# Side-chain chemistry of a minibinder against FliW

A binder to the flagellar assembly factor FliW, from Bacilli, faced a mixed surface at this site. Aromatic and aliphatic side chains lay among loops bearing charges and backbone polar groups, so the problem was to cover the nonpolar patches without stranding the polar atoms beside them.

Nothing was measured in the laboratory: all structures were predicted, and each effect was judged by the computed score of the interface.

Target sequence: MLVKTKYFDEMEIDERKIITFGSGLPGFLEERQFIVLDIPGNNLLQILQSIHTPSLAFFVTNPHYFYDDYEFSLDEHIVESLEIIDEKDVVILSIMTMKEPFHLSTINLQAPLIINSNKKYGKQFILNDEKYSMKATISFPTTEKRGE

Starting binder, 94 residues: MEFDLQDLFEGKDGRRKLTEDQFRLLLIILALKVMLIARKEGRPLSDRVWDFLERILERGEPYYIDRDGRRVYVDLDDIIDNAESFAETILSRL

In silico complex, binder last:
């Protein structure tokens, strides 16, 4: 199908790759269908693009690129909500917010996007672990500070 | 994604006109690559590199000013295909 995108104009996409966020995303509860767009030659950053709203796209990343000790358990409610059968099907992405000045840009470690790549269901979950910040820095400090 | 993005980022003359969103995206990719290289080498980013990245991102202009005061246009093919090498060039020139 043809999709108008924020950064790559009109693209032909495979409908089987569309991810359904059944509860939408915070602030965008009516936006339920998204696709993850790769950037050729770059694995640090991907685009979570709305299928229906060309101007609605989020910067997302594998959080381990910035916080390599990032981990959490998948509680039963997450597994049931996303119908996860096999852990190999779980994809975790963190939304990044680009700010001015750029060094103030943040990554949301407290509320990752959890995706069942087999069923193509996704949801943003708030973790119970207080050590992860919604506004973790993307700069690489010399001392490890987990969000406050 | 299985779709082909080459037509968007590869111009016939190598100096494609980008939308403001596309140019901003490329500059964000460059900034992230610069930060990753600096971390990998254990060095902080200079104020000149930060000022350059912020000025370009804020103004959306397709060039930077090097240490000799010369205007250097951003080559989209370098960013798309060789972002790490282009980021190293920025670090060395600023």
């Amino acid at each position: 199908m043809l999709v108008k995108t924020k950064y790559f104009d009109e693209m032909e996409i495979d409908e089987r790759k569309i991810i359904t966020f059944g509860s939408g995303l915070p602030g965008f509860l009516e936006e339920r269908q998204f696709i993850v767009l790769d950037i050729p030659g770059n694995n640090l950053l991907q685009i979570l693009q709305s299928i229906h709203t060309p101007s609605l796209a989020f910067f997302v990343t594998n959080p381990h690129y910035f916080y390599d000790d990032y981990e959490f358990s998948l509680d039963e409610h997450i597994v049931e909500s996303l119908e996860i059968i096999d852990e190999k099907d779980v994809v975790i992405l963190s939304i990044m917010t680009m700010k001015e000045p750029f060094h103030l840009s943040t990554i949301n470690l407290q509320a990752p996007l959890i995706i069942n790549s087999n069923k193509k269901y996704g949801k943003q979950f708030i973790l119970n672990d207080e050590k992860y910040s919604m506004k973790a820095t993307i700069s690489f400090p010399t001392t490890e500070k987990r969000g406050e | 994604m299985e779709f082909d993005l080459q037509d968007l980022f590869e111009g016939k003359d190598g100096r494609r006109k980008l939308t403001e969103d596309q140019f901003r995206l490329l500059l964000i990719i460059l900034a992230l690559k610069v930060m990753l290289i600096a971390r990998k080498e254990g060095r902080p980013l200079s104020d000149r590199v930060w000022d350059f990245l912020e000025r370009i991102l804020e103004r959306g202009e397709p060039y930077y000013i090097d240490r000799d005061g010369r205007r250097v246009y951003v080559d989209l093919d370098d960013i798309i295909d060789n972002a790490e090498s282009f980021a190293e060039t920025i670090l060395s020139r600023l």

All mutations were in the binder, and residues of the target are marked "target" or "FliW". Each round was built on and compared with the current lead, initially the starting design.

## 1. Positions 3, 39 and 54

Phenylalanine 3 to tyrosine, arginine 39 to tryptophan and glutamate 54 to phenylalanine left the ranking essentially unchanged and were not kept. As the pose shifted, position 39 traded a hydrogen bond to the target's Tyr65 backbone for one to its Pro141 backbone. Position 54 lost FliW Pro101 and His103, while position 3 still had no stable partner.

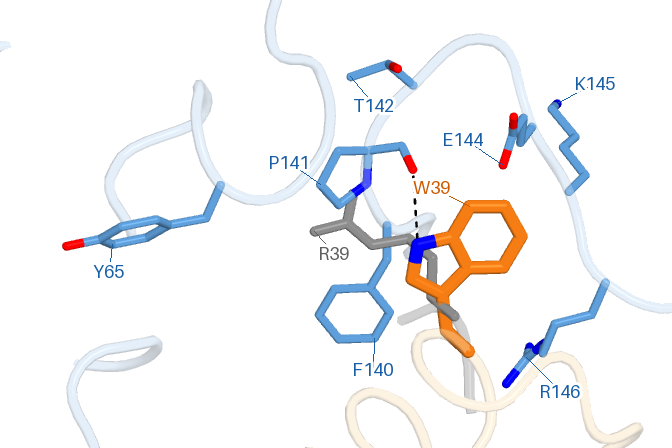
Arginine 39 to tryptophan near FliW Tyr65, Phe140 and Pro141, with the old side chain gray, the new one orange and target residues blue. Throughout, dashed lines are the polar contacts of just the one model drawn; the text counts only contacts that most of the models share.

## 2. Positions 1 and 36

Methionine 1 to serine with leucine 36 to glutamine gave a predicted gain and became the current lead. Gln36, in helix 2, kept contact with target Leu44 and also reached Phe140. Position 1 made no lasting contact either way, so the glutamine was the likelier contributor.

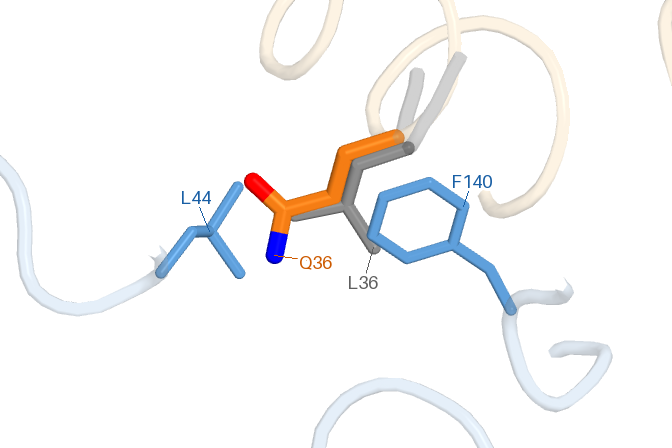
Leucine 36 to glutamine beside FliW Leu44 and Phe140.

## 3. Positions 21, 22 and 25

Aspartate 21 to glutamate, glutamine 22 to asparagine and leucine 25 to phenylalanine ranked far lower, and the lead stood. The variant could not be placed reliably. All three original helix 2 residues had touched target Tyr7, with Gln22 hydrogen-bonding to its backbone. The shorter asparagine may have been unable to reach it.

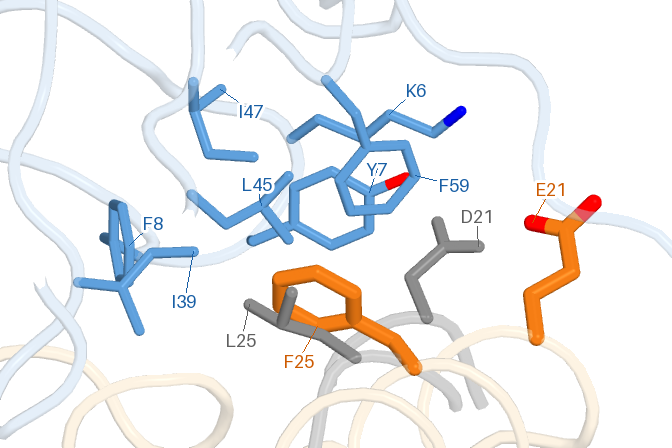
Leucine 25 to phenylalanine and aspartate 21 to glutamate near FliW Lys6, Tyr7 and Phe8.

## 4. Positions 5, 32 and 36

Leucine 5 to phenylalanine, leucine 32 to threonine and glutamine 36 to lysine produced a predicted loss and were discarded. Phe5 settled against target Pro40, but Lys36 lost Phe140. Thr32 gained a hydrogen bond to FliW Asn42 while giving up Phe102 and Ile138, suggesting that it was too small and polar for this hydrophobic patch.

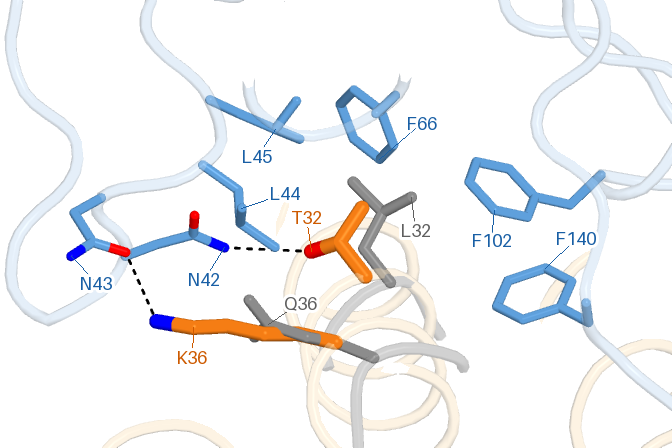
Leucine 32 to threonine and glutamine 36 to lysine near FliW Asn42, Leu44, Leu45 and Phe102.

## 5. Positions 25, 32 and 54

Leucine 25 to phenylalanine, leucine 32 to phenylalanine and glutamate 54 to aspartate were superior by the score and formed the new lead. Phe25 extended beyond target Tyr7 and Phe8 to Ile39, Ile47 and Phe59. Phe32 spread across FliW Leu44, Leu45, Phe66, Met96, Met98 and Phe102.

In helix 3, where Glu54 had by then lost its partners, Asp54 hydrogen-bonded to the target's Phe102 and His103 backbone and the His103 side chain. Any of these changes could have contributed, and Phe25 alone now seemed an unlikely cause of the loss in round 3.

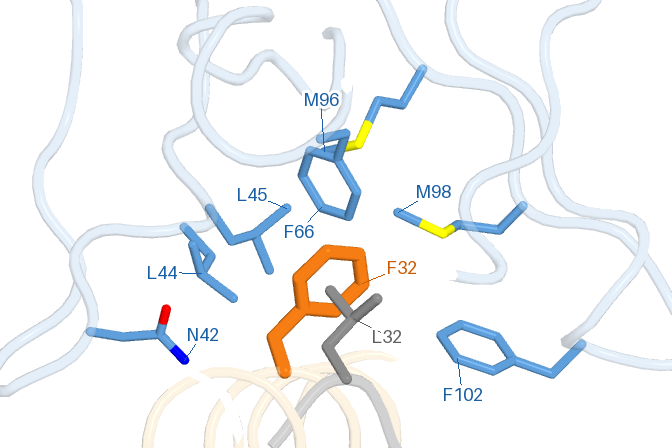
Leucine 32 to phenylalanine among FliW Leu44, Leu45, Phe66, Met96, Met98 and Phe102.

## 6. Positions 3, 4 and 59

Phenylalanine 3 to tyrosine, aspartate 4 to threonine and arginine 59 to lysine ranked higher and were carried forward. Tyr3 retained target Met11 and Pro40, Thr4 grazed Pro40, and the Lys59 backbone gained a hydrogen bond to FliW Glu100. These modest loop changes did not clearly explain the gain.

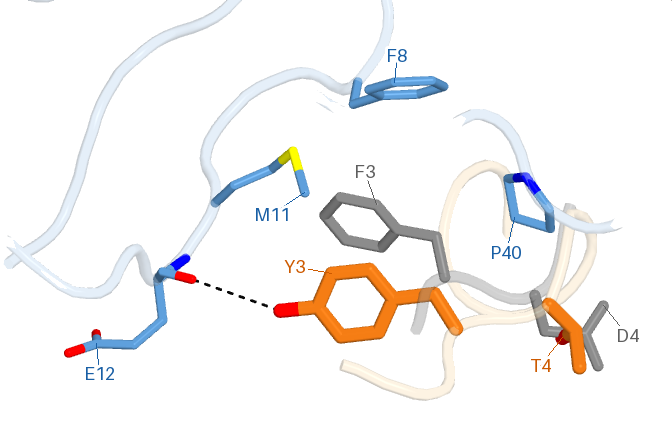
Phenylalanine 3 to tyrosine and aspartate 4 to threonine near FliW Met11 and Pro40.

## 7. Positions 10, 57 and 58

Glutamate 10 to arginine, leucine 57 to valine and glutamate 58 to glycine were neutral by the score, so the lead remained. The smaller Val57 still met target Phe102. Position 58 only skimmed the target, and position 10 stayed unengaged.

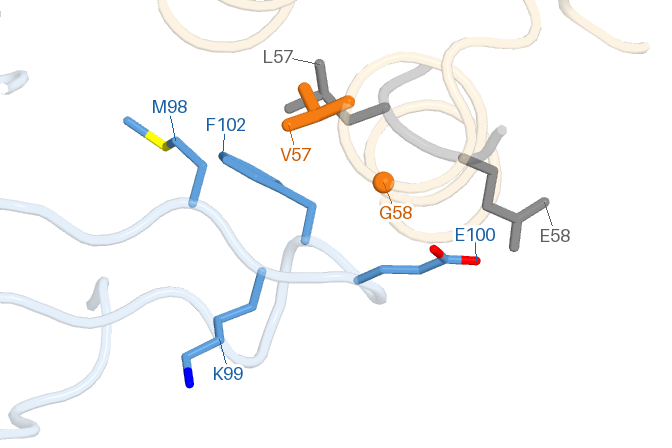
Leucine 57 to valine and glutamate 58 to glycine near FliW Glu100 and Phe102.

## 8. Positions 5, 8 and 54

Leucine 5 to valine, leucine 8 to glycine and aspartate 54 to asparagine caused a large predicted loss and were dropped. The shortened helix 1 residues both lost target Pro40, and position 8 also lost FliW Phe8. Asn54 kept the hydrogen bonds but lacked the charge, so either end of the interface could have been responsible.

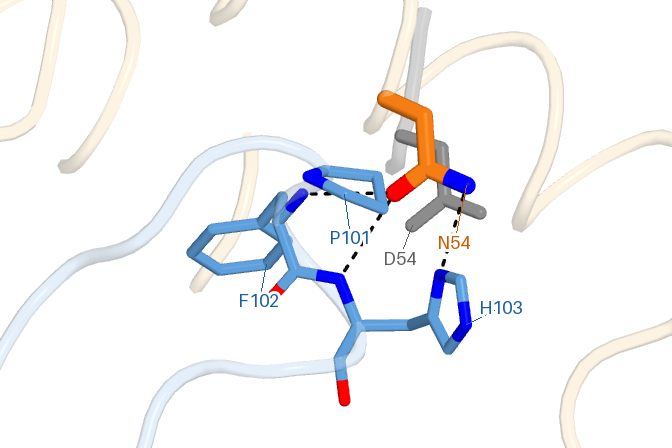
Aspartate 54 to asparagine beside FliW Pro101, Phe102 and His103.

## 9. Positions 25, 29 and 36

Phenylalanine 25 to leucine, isoleucine 29 to phenylalanine and glutamine 36 to glycine were inferior by the score and were not retained. Leu25 lost target Ile39, while Phe29 kept it and reached Gly41 and Asn42. Gly36 forfeited a hydrogen bond to the FliW Asn43 backbone and most contact with Leu44, one plausible cost.

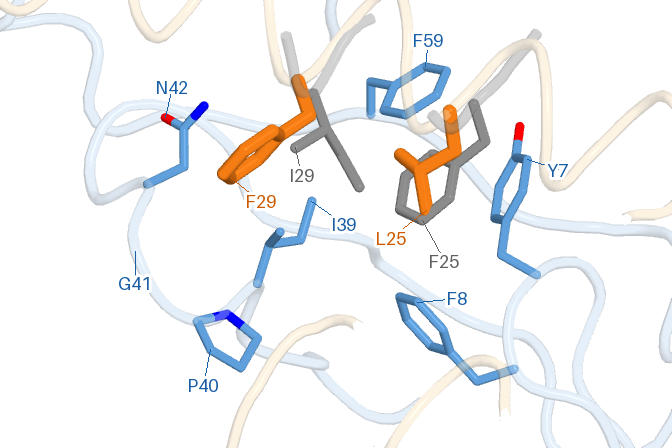
Phenylalanine 25 to leucine and isoleucine 29 to phenylalanine near FliW Phe8, Ile39 and Asn42.

## 10. Positions 43, 44 and 53

Arginine 43 to glutamine, proline 44 to valine and leucine 53 to proline ranked lower, leaving the lead in place. The two loop positions had little contact with the target, and Pro53 still touched FliW Phe102. Proline may have strained helix 3, although the contacts did not establish this.

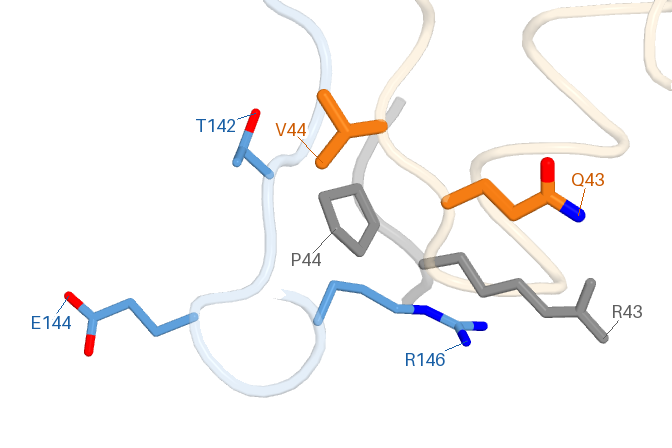
Proline 44 to valine and arginine 43 to glutamine near FliW Thr142, Glu144 and Arg146.

## 11. Positions 8, 28 and 54

A predicted loss followed leucine 8 to phenylalanine, isoleucine 28 to methionine and aspartate 54 to asparagine, and none was kept. Phe8 exchanged target Pro40 for Tyr7, and Met28 exchanged target Phe59 for Phe102. Asn54 again preserved the hydrogen bonds, hinting that the carboxylate offered something an amide did not.

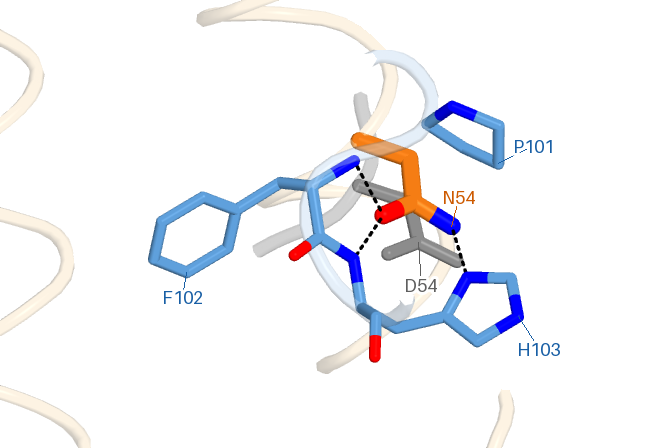
Aspartate 54 to asparagine near FliW Pro101, Phe102 and His103.

## 12. Positions 33 and 54

Lysine 33 to isoleucine with aspartate 54 to glutamate was far inferior by the score and was rejected. Ile33 rested against target Asn42 but lost the hydrogen bond to the Gly41 backbone. Glu54 still bonded to FliW His103 but lost Pro101 and the Phe102 backbone, suggesting that length mattered as well as charge.

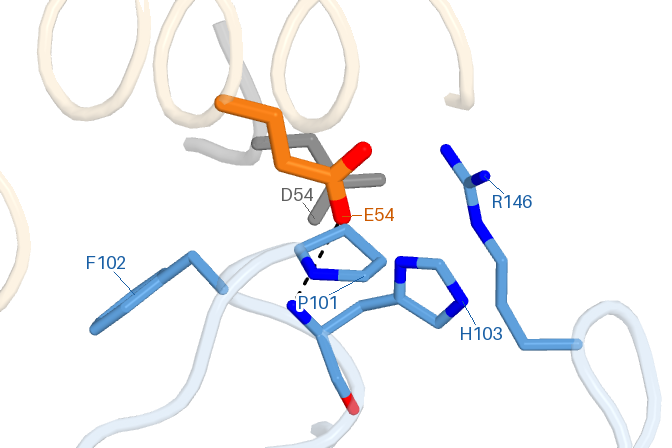
Aspartate 54 to glutamate beside FliW Pro101, Phe102 and His103.

## 13. Positions 22 and 28

Glutamine 22 to leucine with isoleucine 28 to threonine ranked far lower and was set aside. No dependable binding mode emerged. Leucine could not supply the side-chain hydrogen bonds of Gln22 to target Tyr7 and Asp9, and threonine offered less nonpolar surface where Ile28 had met FliW Phe59 and Met98.

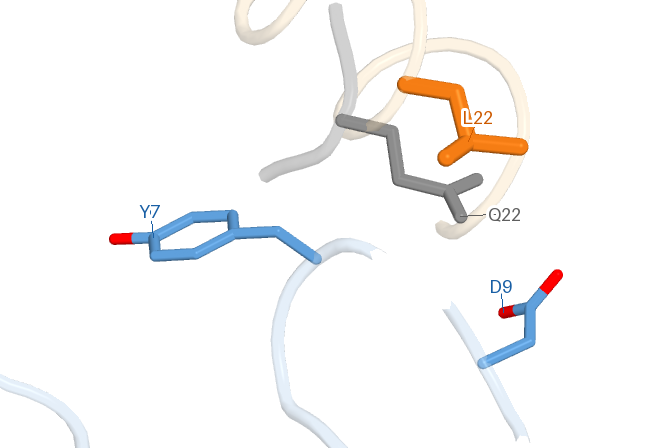
Glutamine 22 to leucine near FliW Tyr7 and Asp9, with the variant superimposed on the earlier design's pose.

## 14. Positions 25, 33 and 58

Phenylalanine 25 to alanine, lysine 33 to leucine and glutamate 58 to isoleucine made no appreciable difference, and the lead was kept. Ala25 retained only target Tyr7, Leu33 lost the bond to Gly41, and Ile58 stayed peripheral. Binder Ile29 newly reached FliW Phe8, perhaps compensating. Neither the ring at 25 nor the bond from 33 appeared essential.

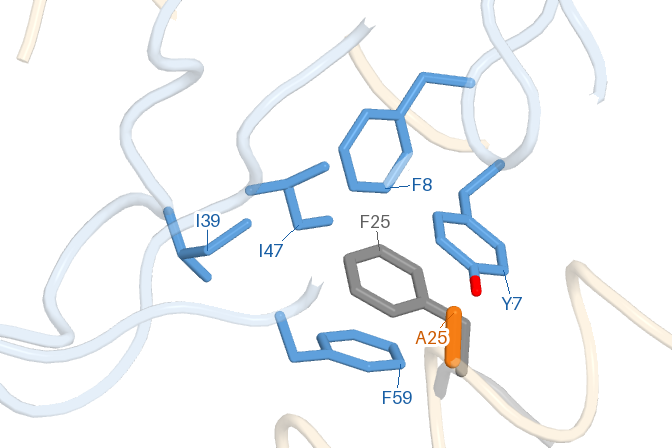
Phenylalanine 25 to alanine near FliW Tyr7, Phe8, Ile39, Ile47 and Phe59.

## 15. Positions 5, 9 and 29

Leucine 5 to lysine, phenylalanine 9 to tyrosine and isoleucine 29 to leucine gave a predicted loss and went no further. Leu29 preserved contact with target Ile39, but Lys5 left Pro40 and Tyr9 left Phe8. Added polarity probably suited this face of helix 1 poorly.

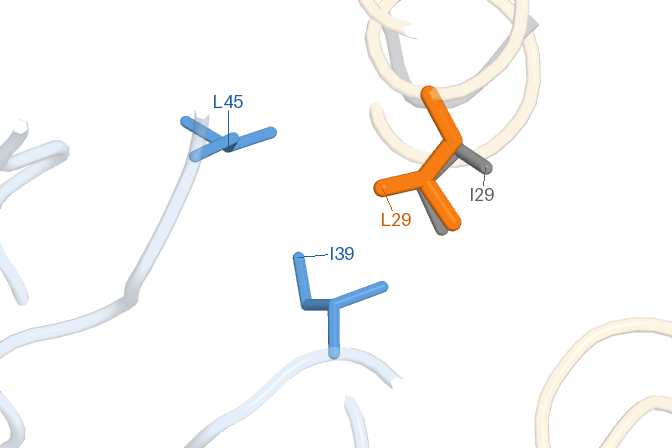
Isoleucine 29 to leucine near FliW Ile39 and Leu45.

## 16. Positions 10, 33 and 39

Glutamate 10 to arginine, lysine 33 to glutamine and arginine 39 to leucine ranked higher and became the lead. Gln33 kept the hydrogen bond to the target's Gly41 backbone and added one to Asn42. Leu39 left FliW Tyr65 and Phe66 to lie against Phe140. Arg10 again found no partner, making the other two mutations the likelier contributors.

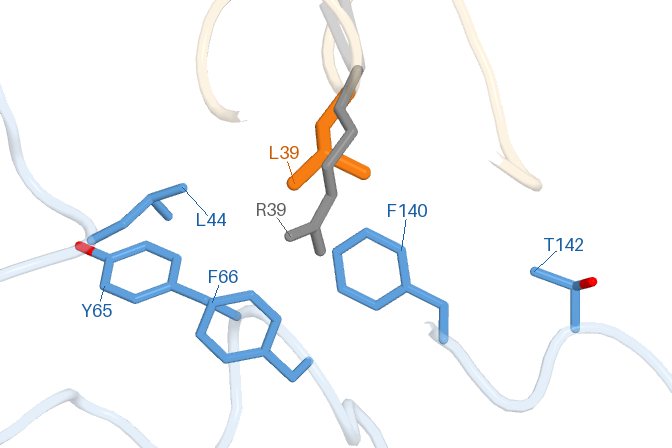
Arginine 39 to leucine near FliW Tyr65, Phe66 and Phe140.

## The final design and the preferences of FliW

The best design, carrying the mutations of rounds 2, 5, 6 and 16, ranked far higher than the start and had a confidently predicted interface.

Final binder: SEYTLQDLFRGKDGRRKLTEDQFRFLLIILAFQVMQIALKEGRPLSDRVWDFLDRILEKGEPYYIDRDGRRVYVDLDDIIDNAESFAETILSRL

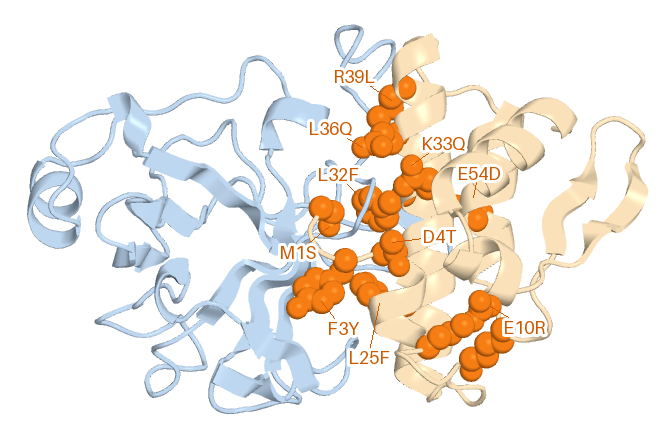
The final complex, with FliW pale blue, the binder pale orange and side chains differing from the start as orange spheres.

Because no mutation was tested alone, each preference remained an inference. The predictions favored a nonpolar face on helix 2, with binder Phe32 over target Leu44, Leu45, Met96, Met98 and Phe102, Ile28 against target Phe59 and Met98, and Ile29 against target Ile39. In helix 1, they favored Leu5, Leu8 and Phe9 covering FliW Phe8 and Pro40.

Around this face, they favored polar side chains of suitable reach: binder Gln22 for target Tyr7 and Asp9, Gln33 and Gln36 for the target loop from Gly41 to Asn43, and a short carboxylate at 54 for FliW Phe102 and His103. Positions 25, 39, 57 and 58 appeared more tolerant.

The changes to avoid, by these predictions, were replacing Gln22 or Asp54, putting small or polar residues at 5, 8, 9, 28 or 32, and introducing proline into helix 3.